An aspartate on a short helix marked this site on a MoaD/ThiS family protein from Burkholderiales. Beside it lay a hydrophobic patch and a strand bearing an arginine.

Target sequence: MSLPNDPDDAPTSLSFTVTVNAQARTLPAASTLADLMALIGETSTATAPATATAVNGEFVPISRRAARTLREGDQVTCFQLIVGG

Starting antibody Fv: VH: DVQLQESGPSLVKPSQTLSLTCSVTGDSVSSNAWSWIRKFPGNRLEYMGYVLVSGRIVYNPSLKSRISITRDTSKNQYYLDLNSVTTEDTATYYCANVIGEYWGQGTLVTVSA VL: DIVLTQSPATLSVTPGNSVSLSCRASQSVRNQLHWYQQKSHESPRLLIKYSDELASGIPSRFRGRGRGTRFRLSINSVETEDFGMYFCQQSSGYPLTFGGGTKLEIK

Here is the predicted structure of the unmutated complex.
């Protein structure tokens, strides 16, 4: 149970779907926005944030991604912040 | 520069627990999603499970009650325990981030009496 | 489990020629299909993510395509360094699964 003696482990035989820039992406149950960014390879460095995110039209800063649990049908938008150039 | 390195025994007896450590340098273990993957003789690859950035763990159901993955942010390591091994668990074990950008070198574990 | 069937099992090619490797999924994985190369005595190396996105540092002679249940990896003008095993892997369903591999070998 670790095996799955944890309710969250049981749902990981279940997945859910969000969209990222209108493309469907399947995630393990209870994934956060921080999890999504790592699973699609869009992690930011501390010195050069490259990608901004919004969920259902609402901006989510990097510092809040770990607390933002995603749900079936959430619409995630990833976009570049143009900074000086 | 992210580097992963597996460590642990190369020989384990049937019915014992196989325990492996992945040491991560160049990245925080809490900043990525990390997996254990094994390659059997005959080139079959199997995802065993992974730990998400959030700390949630996803296991392959085929390994059900036998597997445990944990992470230690202070040591920047994550771990695999596989209980009650049989000779069918003989494989090369890899640590990797889930999207497969970084891999350890792999460690062969033989289960034999 | 989502089963990925790769064909052919072995593909022999003369360097300079082009090849295409096939991966078929037992159910739709949308575009969540990835390709890895593994040479003898090395760890796997990510080539293509999400069906058609070239991974960092991978030469442009590698190209992925496909969606749903049918996917291909193409290698234009095979070089001697390209010989080895190629695996597809899906991330649409749990557990994550790999295909059985295609061995690319010199003719």
């Amino acid at each position: 149970m670790s095996l799955p003696n944890d309710p969250d482990d049981a749902p990981t035989s279940l997945s859910f779907t969000v969209t990222v820039n209108a493309q469907a992406r399947t995630l393990p149950a209870a994934s956060t926005l921080a999890d999504l960014m790592a699973l699609i390879g869009e992690t930011s460095t501390a010195t050069a944030p490259a990608t901004a995110t919004a969920v259902n039209g609402e901006f989510v800063p990097i510092s809040r991604r770990a607390a933002r649990t995603l749900r079936e049908g959430d619409q995630v938008t990833c976009f570049q912040l143009i900074v000086g150039g | 520069d992210v580097q992963l390195q597996e460590s642990g025994p190369s020989l384990v007896k049937p019915s014992q627990t196989l325990s492996l450590t992945c040491s991560v340098t160049g990245d925080s273990v809490s900043s990525n999603a990390w997996s254990w993957i094994r390659k059997f003789p005959g080139n079959r690859l199997e995802y065993m499970g992974y730990v998400l950035v959030s700390g949630r763990i996803v296991y392959n159901p085929s390994l059900k009650s036998r597997i445990s993955i944990t992470r230690d942010t202070s040591k920047n390591q994550y771990y695999l325990d596989l209980n009650s091994v049989t000779t069918e668990d003989t494989a090369t074990y890899y640590c990797a981030n889930v999207i497969g950008e970084y891999w350890g070198q792999g460690t062969l574990v033989t289960v034999s009496a | 489990d989502i089963v990925l069937t790769q064909s052919p099992a072995t593909l022999s090619v003369t360097p300079g020629n082009s090849v295409s490797l096939s991966c078929r999924a037992s159910q739709s994985v949308r575009n969540q299909l990835h390709w890895y190369q593994q040479k003898s005595h090395e760890s796997p190396r990510l080539l293509i993510k999400y069906s058609d996105e070239l991974a960092s540092g991978i030469p442009s002679r590698f190209r992925g395509r496909g969606r749903g249940t049918r996917f291909r990896l193409s290698i234009n003008s095979v070089e001697t360094e390209d010989f080895g095993m190629y695996f597809c892997q899906q991330s649409s369903g749990y557990p994550l699964t790999f295909g059985g591999g295609t061995k690319l070998e010199i003719k």

Nothing was measured at the bench, and all structures and effects on binding were computed. Residues are numbered sequentially along each chain, not by an antibody scheme.

At the start, heavy-chain CDR-H2 met that aspartate, target D35, and the patch at P28 and L39, while light-chain CDR-L1 lay against target A24 to T26. Each variant was made from the best design so far, called the template.

## Heavy-chain R56L

R56 in CDR-H2 rested against target A30. Its mutation to leucine was predicted to boost binding, and this variant became the template. Leucine kept the contact, while light-chain Y94 reached target T26 and heavy-chain Y50 eased off target P28. A nonpolar side chain probably suited the alanine better than a long, charged one.

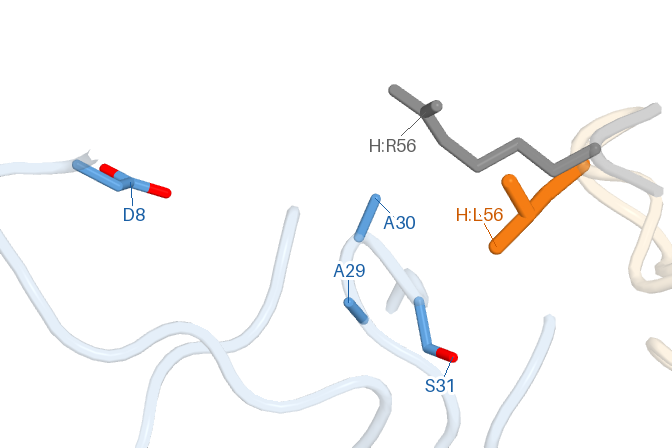
Heavy-chain R56L, with the old side chain gray, the new one orange, and target D8, A29, A30 and S31 blue. Each close-up shows one of several predicted models, with close polar atoms joined by dashes; the text follows the consensus of the predictions, so the two can differ.

## Heavy-chain Y50F and S54Y

In CDR-H2, Y50 grazed target P28, and S54 hydrogen-bonded to target D35 through both backbone and side chain. With both mutated, predicted binding was far weaker. No reliable pose emerged. Replacing the small serine with a bulky ring may have disrupted the bonding to D35, but the mutations were not tested separately.

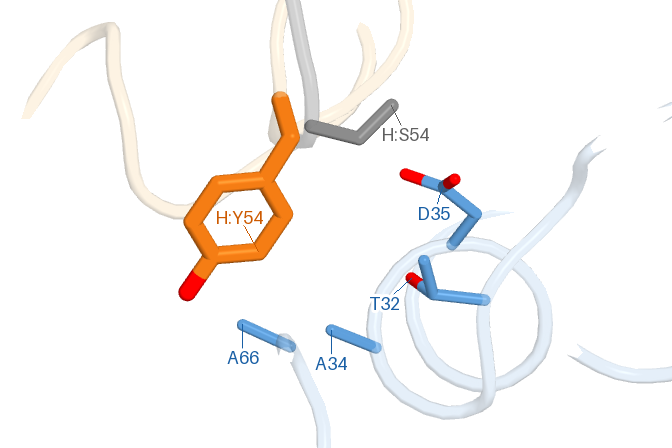
Heavy-chain S54Y with target T32, A34, D35 and A66.

## Light-chain R30M and Y50D

R30 in CDR-L1 touched target A24 and hydrogen-bonded to T26; Y50 in CDR-L2 leaned on target R25 and hydrogen-bonded to it. Mutating both left predicted binding about the same, and the template stood. M30 lay against target A24 and T26, and D50 formed a salt bridge with R25, perhaps an even trade.

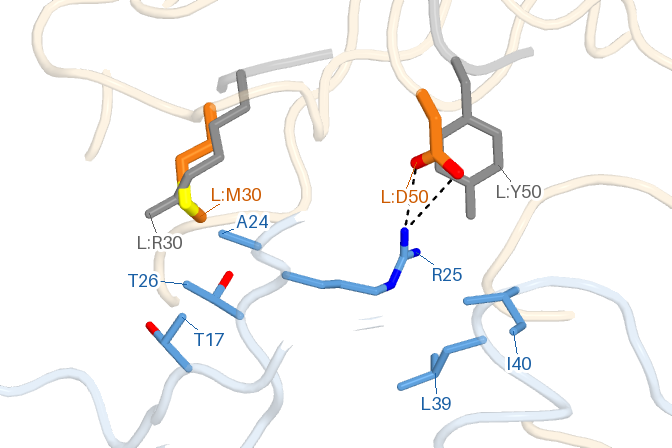
Light-chain R30M and Y50D with target A24, R25, T26, L39 and I40.

## Heavy-chain L52H

L52 in CDR-H2 sat against target D35 and L39. With histidine there, the modelled interaction got much weaker. The antibody could not be placed with confidence, though a polar ring plausibly made a poor partner for target L39.

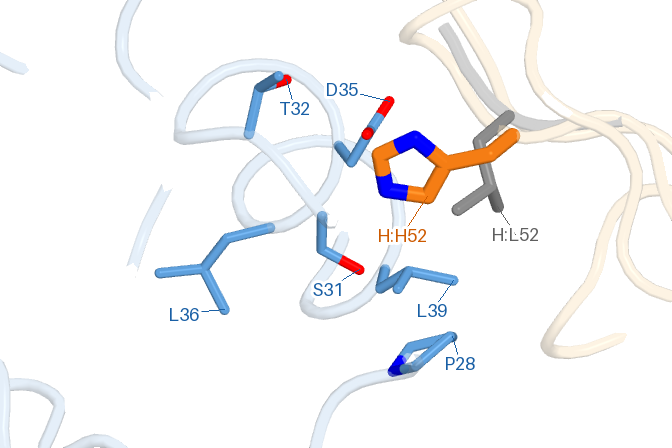
Heavy-chain L52H laid onto the template's pose, with target P28, D35, L36 and L39.

## Light-chain Q32N

Q32 in CDR-L1 touched target R25 and hydrogen-bonded to the T26 backbone. Shortening it to asparagine had a neutral predicted effect, and the mutation was not kept. N32 bonded instead to target R25 and the A24 backbone, while light-chain R30 lost its bond to T26. Gains and losses apparently balanced.

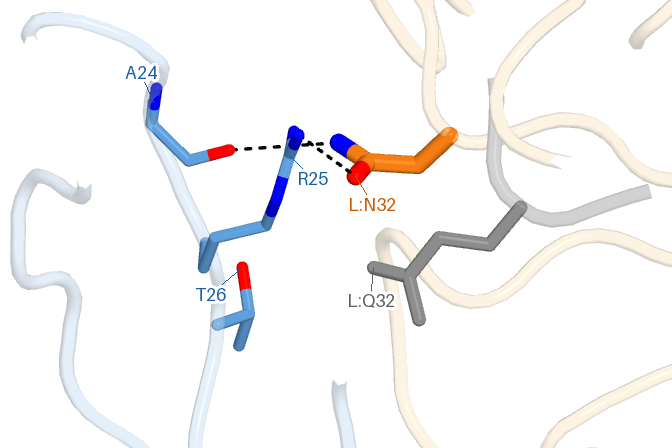
Light-chain Q32N with target A24, R25 and T26.

## Heavy-chain V53P

V53 in CDR-H2 touched target A34 and made a backbone hydrogen bond to D35. Predicted binding hardly changed with proline, so the template remained. Proline, which lacks an amide hydrogen, lost that bond and rested on target D35 and A38. The pose shifted, and new heavy-chain contacts with target A38, I40 and G41 may have offset light-chain losses at T26 and L27.

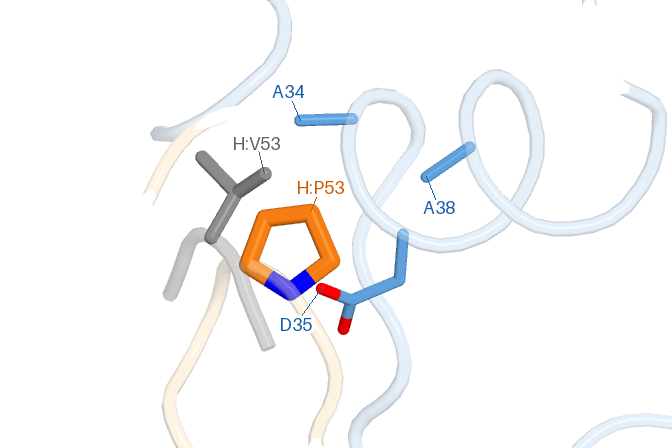
Heavy-chain V53P with target A34, D35 and A38.

## Heavy-chain V98A and light-chain N31D

Heavy-chain V98 in CDR-H3 lay against target L39, while light-chain N31 in CDR-L1 only brushed target Q23 and R25. The predicted effect of the pair was positive, and both mutations entered the template.

D31 formed a salt bridge with target R25. Heavy-chain A98 and I99 drew back from target L39, and heavy-chain Y50 settled against P28 and L39. Charge pairing, repacking or both could have been responsible.

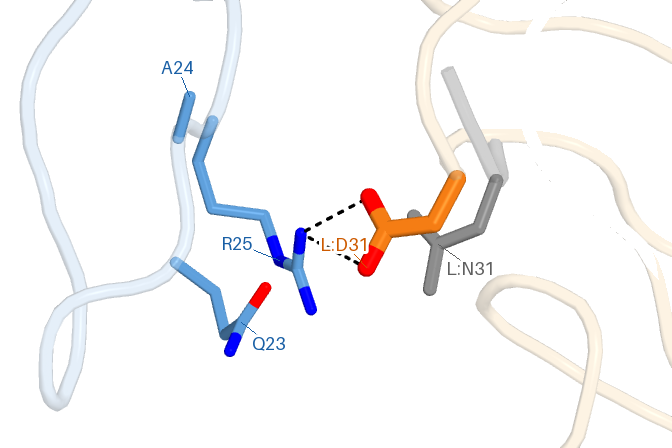
Light-chain N31D with target Q23, A24 and R25.

## Heavy-chain L52F

L52 now nestled among target P28, D35 and L39. Phenylalanine was predicted to diminish binding greatly. The ring reached the same residues, but heavy-chain Y50 lost target P28 and L39, and light-chain K49 lost a hydrogen bond to the target I40 backbone. The extra bulk probably crowded Y50 off the patch.

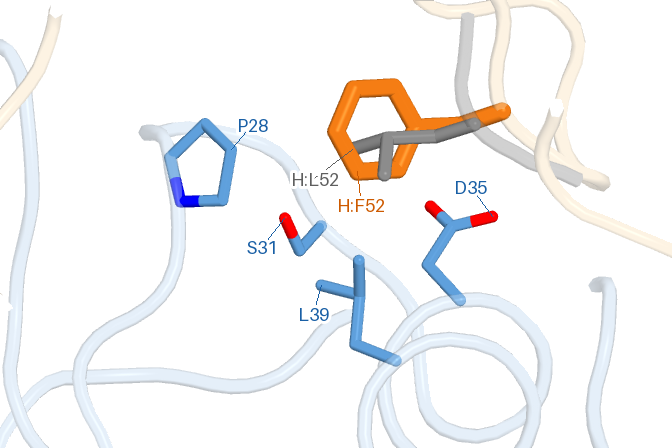
Heavy-chain L52F with target P28, S31, D35 and L39.

## Heavy-chain L52P and S54R

This variant altered both the leucine on the hydrophobic patch and the serine bonded to target D35. The modelled interaction became far weaker. P52 scarcely reached D35; R54 kept the backbone bond and touched target A66, but the side-chain bond was gone. Either loss could have mattered, and a new backbone bond from heavy-chain G55 to D35 evidently did not compensate.

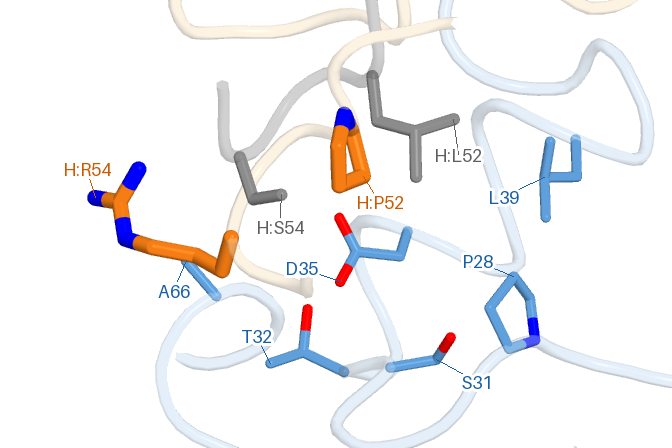
Heavy-chain L52P and S54R with target P28, D35, L39 and A66.

## Heavy-chain E101K

E101 in CDR-H3 only skimmed target G41. Reversing its charge made no appreciable difference to predicted binding, and the template was retained. Lysine found no steady partner, suggesting that charge mattered little here.

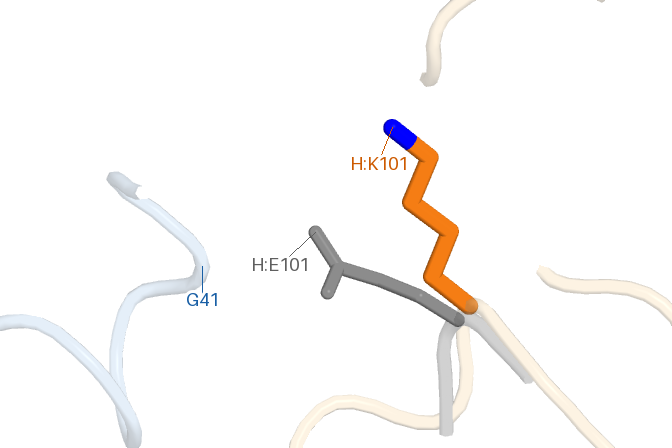
Heavy-chain E101K with target G41.

## Heavy-chain S54P

S54 held target D35 through its backbone and hydroxyl. The predicted effect of proline was strongly negative. No trustworthy pose was obtained, but proline has neither an amide hydrogen nor a hydroxyl, so it presumably could not bond to the carboxylate.

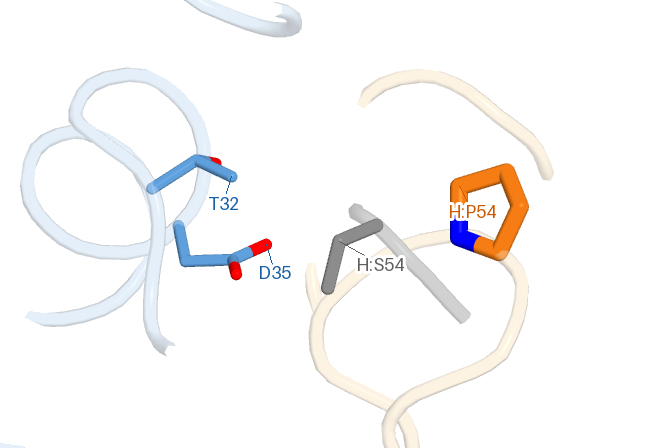
Heavy-chain S54P laid onto the template's pose, with target T32 and D35.

## Heavy-chain L52I

L52, in contact with target P28, D35 and L39, was exchanged for its isomer. Predicted binding was much weaker. Isoleucine kept only D35. Its branch lies nearer the backbone, which suggested that the patch required leucine's shape as well as its hydrophobicity.

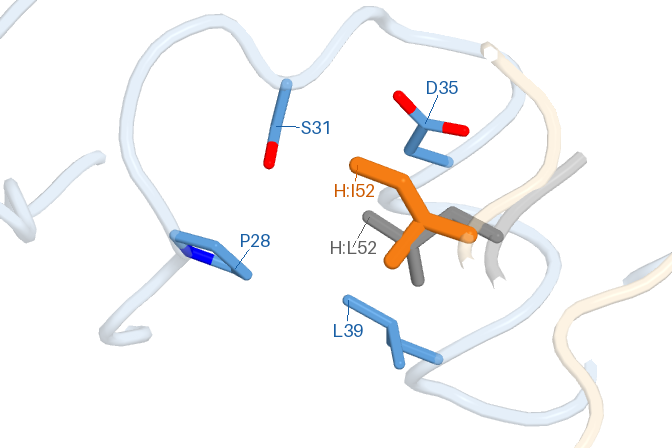
Heavy-chain L52I with target P28, S31, D35 and L39.

## Light-chain D31L

D31 was paired with target R25. With leucine in its place, the modelled interaction held level, and the template kept aspartate. L31 touched target Q23 instead. The salt bridge thus seemed replaceable, a caution against crediting it alone for the earlier gain.

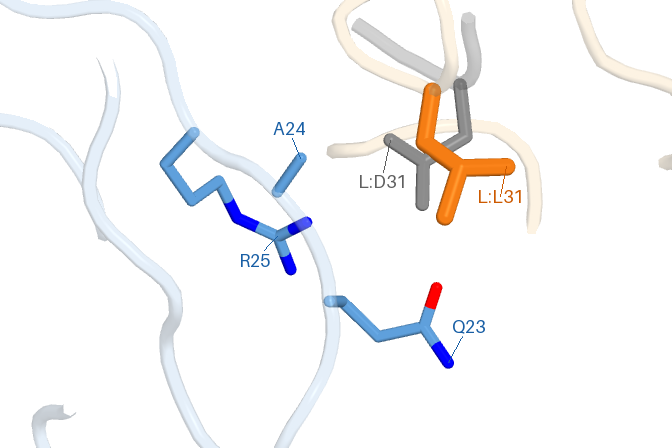
Light-chain D31L with target Q23, A24 and R25.

## Heavy-chain S31N

S31 in CDR-H1 lay just within reach of target T43. Asparagine was predicted neither to boost nor to diminish binding and was not adopted. Its contact was equally faint, as might be expected at the rim of an interface.

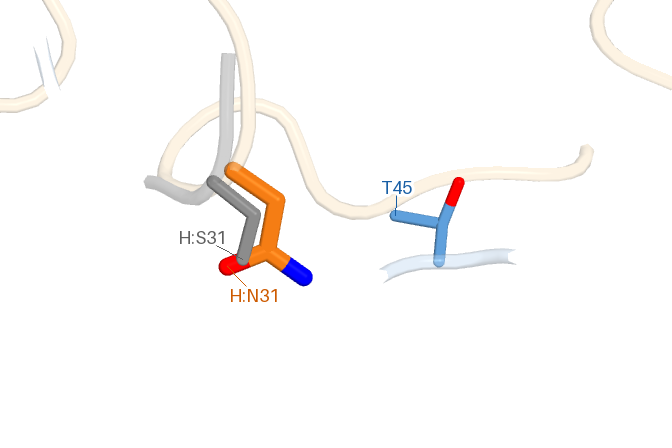
Heavy-chain S31N with target T45.

## Heavy-chain N32F and V53I

N32 in CDR-H1 grazed target A38 and T43, while V53 touched target A34 and bonded to D35. Together the mutations were predicted to diminish binding. F32 merely brushed target T45, and I53 kept valine's contacts while adding A38. These contacts did not explain the decline.

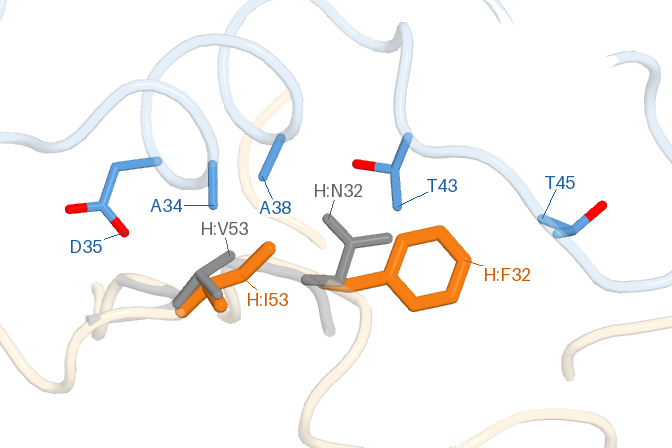
Heavy-chain N32F and V53I with target A34, D35, A38, T43 and T45.

## Heavy-chain L52Y

Tyrosine replaced the leucine lying among target P28, D35 and L39. The modelled interaction weakened sharply. As with phenylalanine, those contacts survived, but heavy-chain Y50 left the patch and light-chain K49 lost its bond to target I40. Again the ring seemed too large.

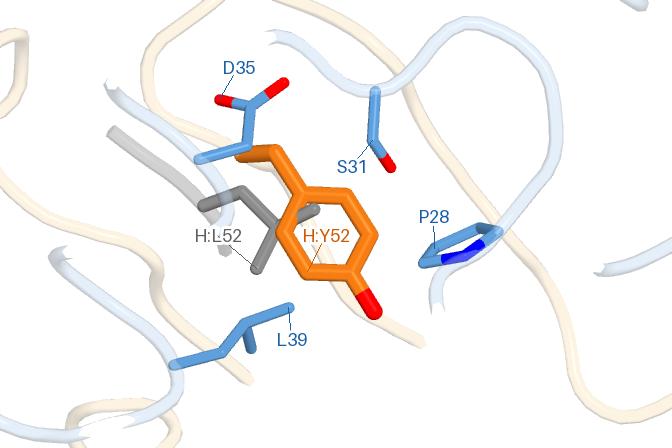
Heavy-chain L52Y with target P28, S31, D35 and L39.

## Heavy-chain V53K

V53 faced the target helix at A34 and D35. Lysine there had a large negative predicted effect. The pose was too uncertain to interpret, but a long, charged chain may have fitted poorly against the helix's alanines, despite the nearby aspartate.

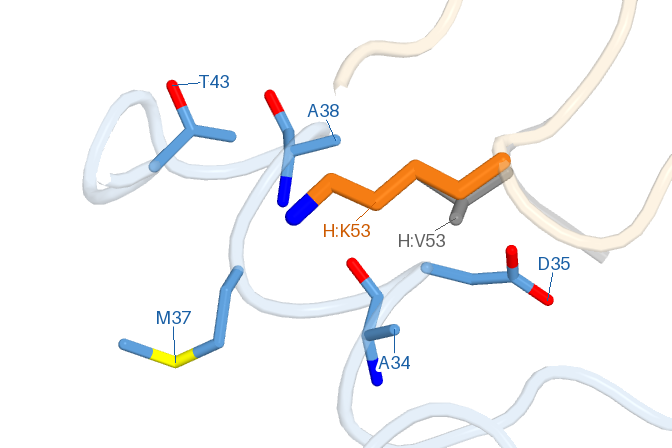
Heavy-chain V53K laid onto the template's pose, with target A34, D35, M37 and A38.

## Light-chain Q32N on the later template

Q32 touched target R25 and now hydrogen-bonded to both the backbone and side chain of T26. This time asparagine made predicted binding stronger, and it was kept. N32 again bonded to target R25 and the A24 backbone. Light-chain Y94 gained packing and a hydrogen bond at target T26, although light-chain R30 and K49 lost their bonds to T26 and I40.

Since the first attempt, the template had acquired only heavy-chain V98A and light-chain N31D, so the benefit probably depended on one or both. A neutral mutation can be worth revisiting once its surroundings change.

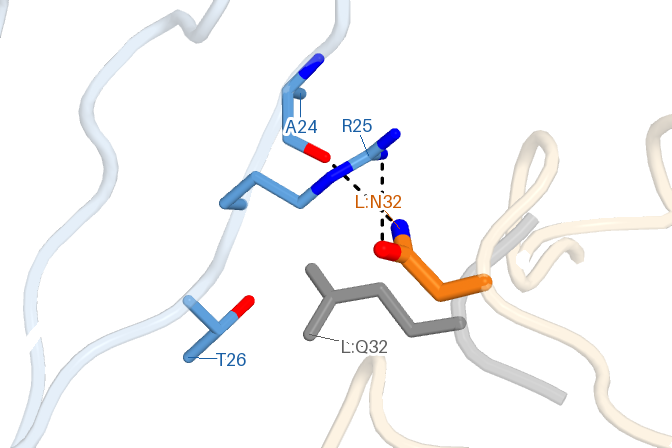
Light-chain Q32N with target A24, R25 and T26.

## The resulting design

The best design carried heavy-chain R56L and V98A with light-chain N31D and Q32N. Its predicted binding was far stronger than that of the starting antibody, and its interface was modelled with confidence.

Final sequence: VH: DVQLQESGPSLVKPSQTLSLTCSVTGDSVSSNAWSWIRKFPGNRLEYMGYVLVSGLIVYNPSLKSRISITRDTSKNQYYLDLNSVTTEDTATYYCANAIGEYWGQGTLVTVSA VL: DIVLTQSPATLSVTPGNSVSLSCRASQSVRDNLHWYQQKSHESPRLLIKYSDELASGIPSRFRGRGRGTRFRLSINSVETEDFGMYFCQQSSGYPLTFGGGTKLEIK

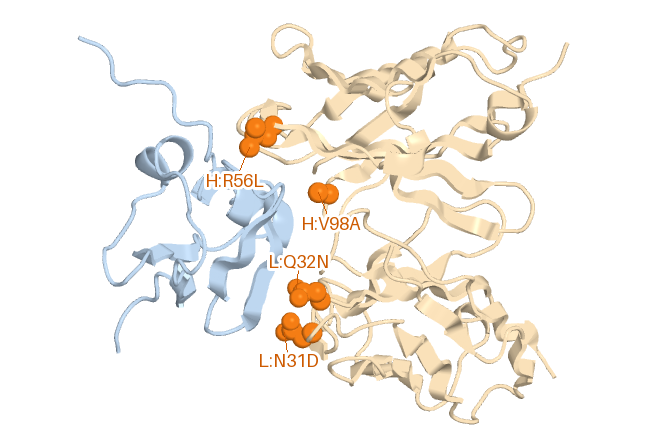
The final complex, with the target pale blue, the antibody pale orange, and side chains that differ from the start as orange spheres.

The predictions favored an interface anchored by heavy-chain CDR-H2. That meant leucine at 52, sharing target P28 and L39 with Y50; a compact nonpolar residue at 53; serine at 54, bonding to target D35; and leucine rather than arginine at 56, against target A30. Heavy-chain A33 and V58 added packing on target A38 and P28.

Along the target strand, they favored light-chain asparagine at 32, bonding to target A24 and R25, in the company of light-chain D31 and heavy-chain A98. Light-chain Y50 covered target R25 and I40, and light-chain S92 and Y94 held target T26. Light-chain 30, 31 and 50 tolerated the alternatives tried, as did heavy-chain 31 and 101.

The changes to avoid, by these predictions, lay chiefly in heavy-chain CDR-H2: rings or a β-branched side chain at 52, lysine at 53, and replacements at 54 that gave up serine's hydrogen bonding to target D35.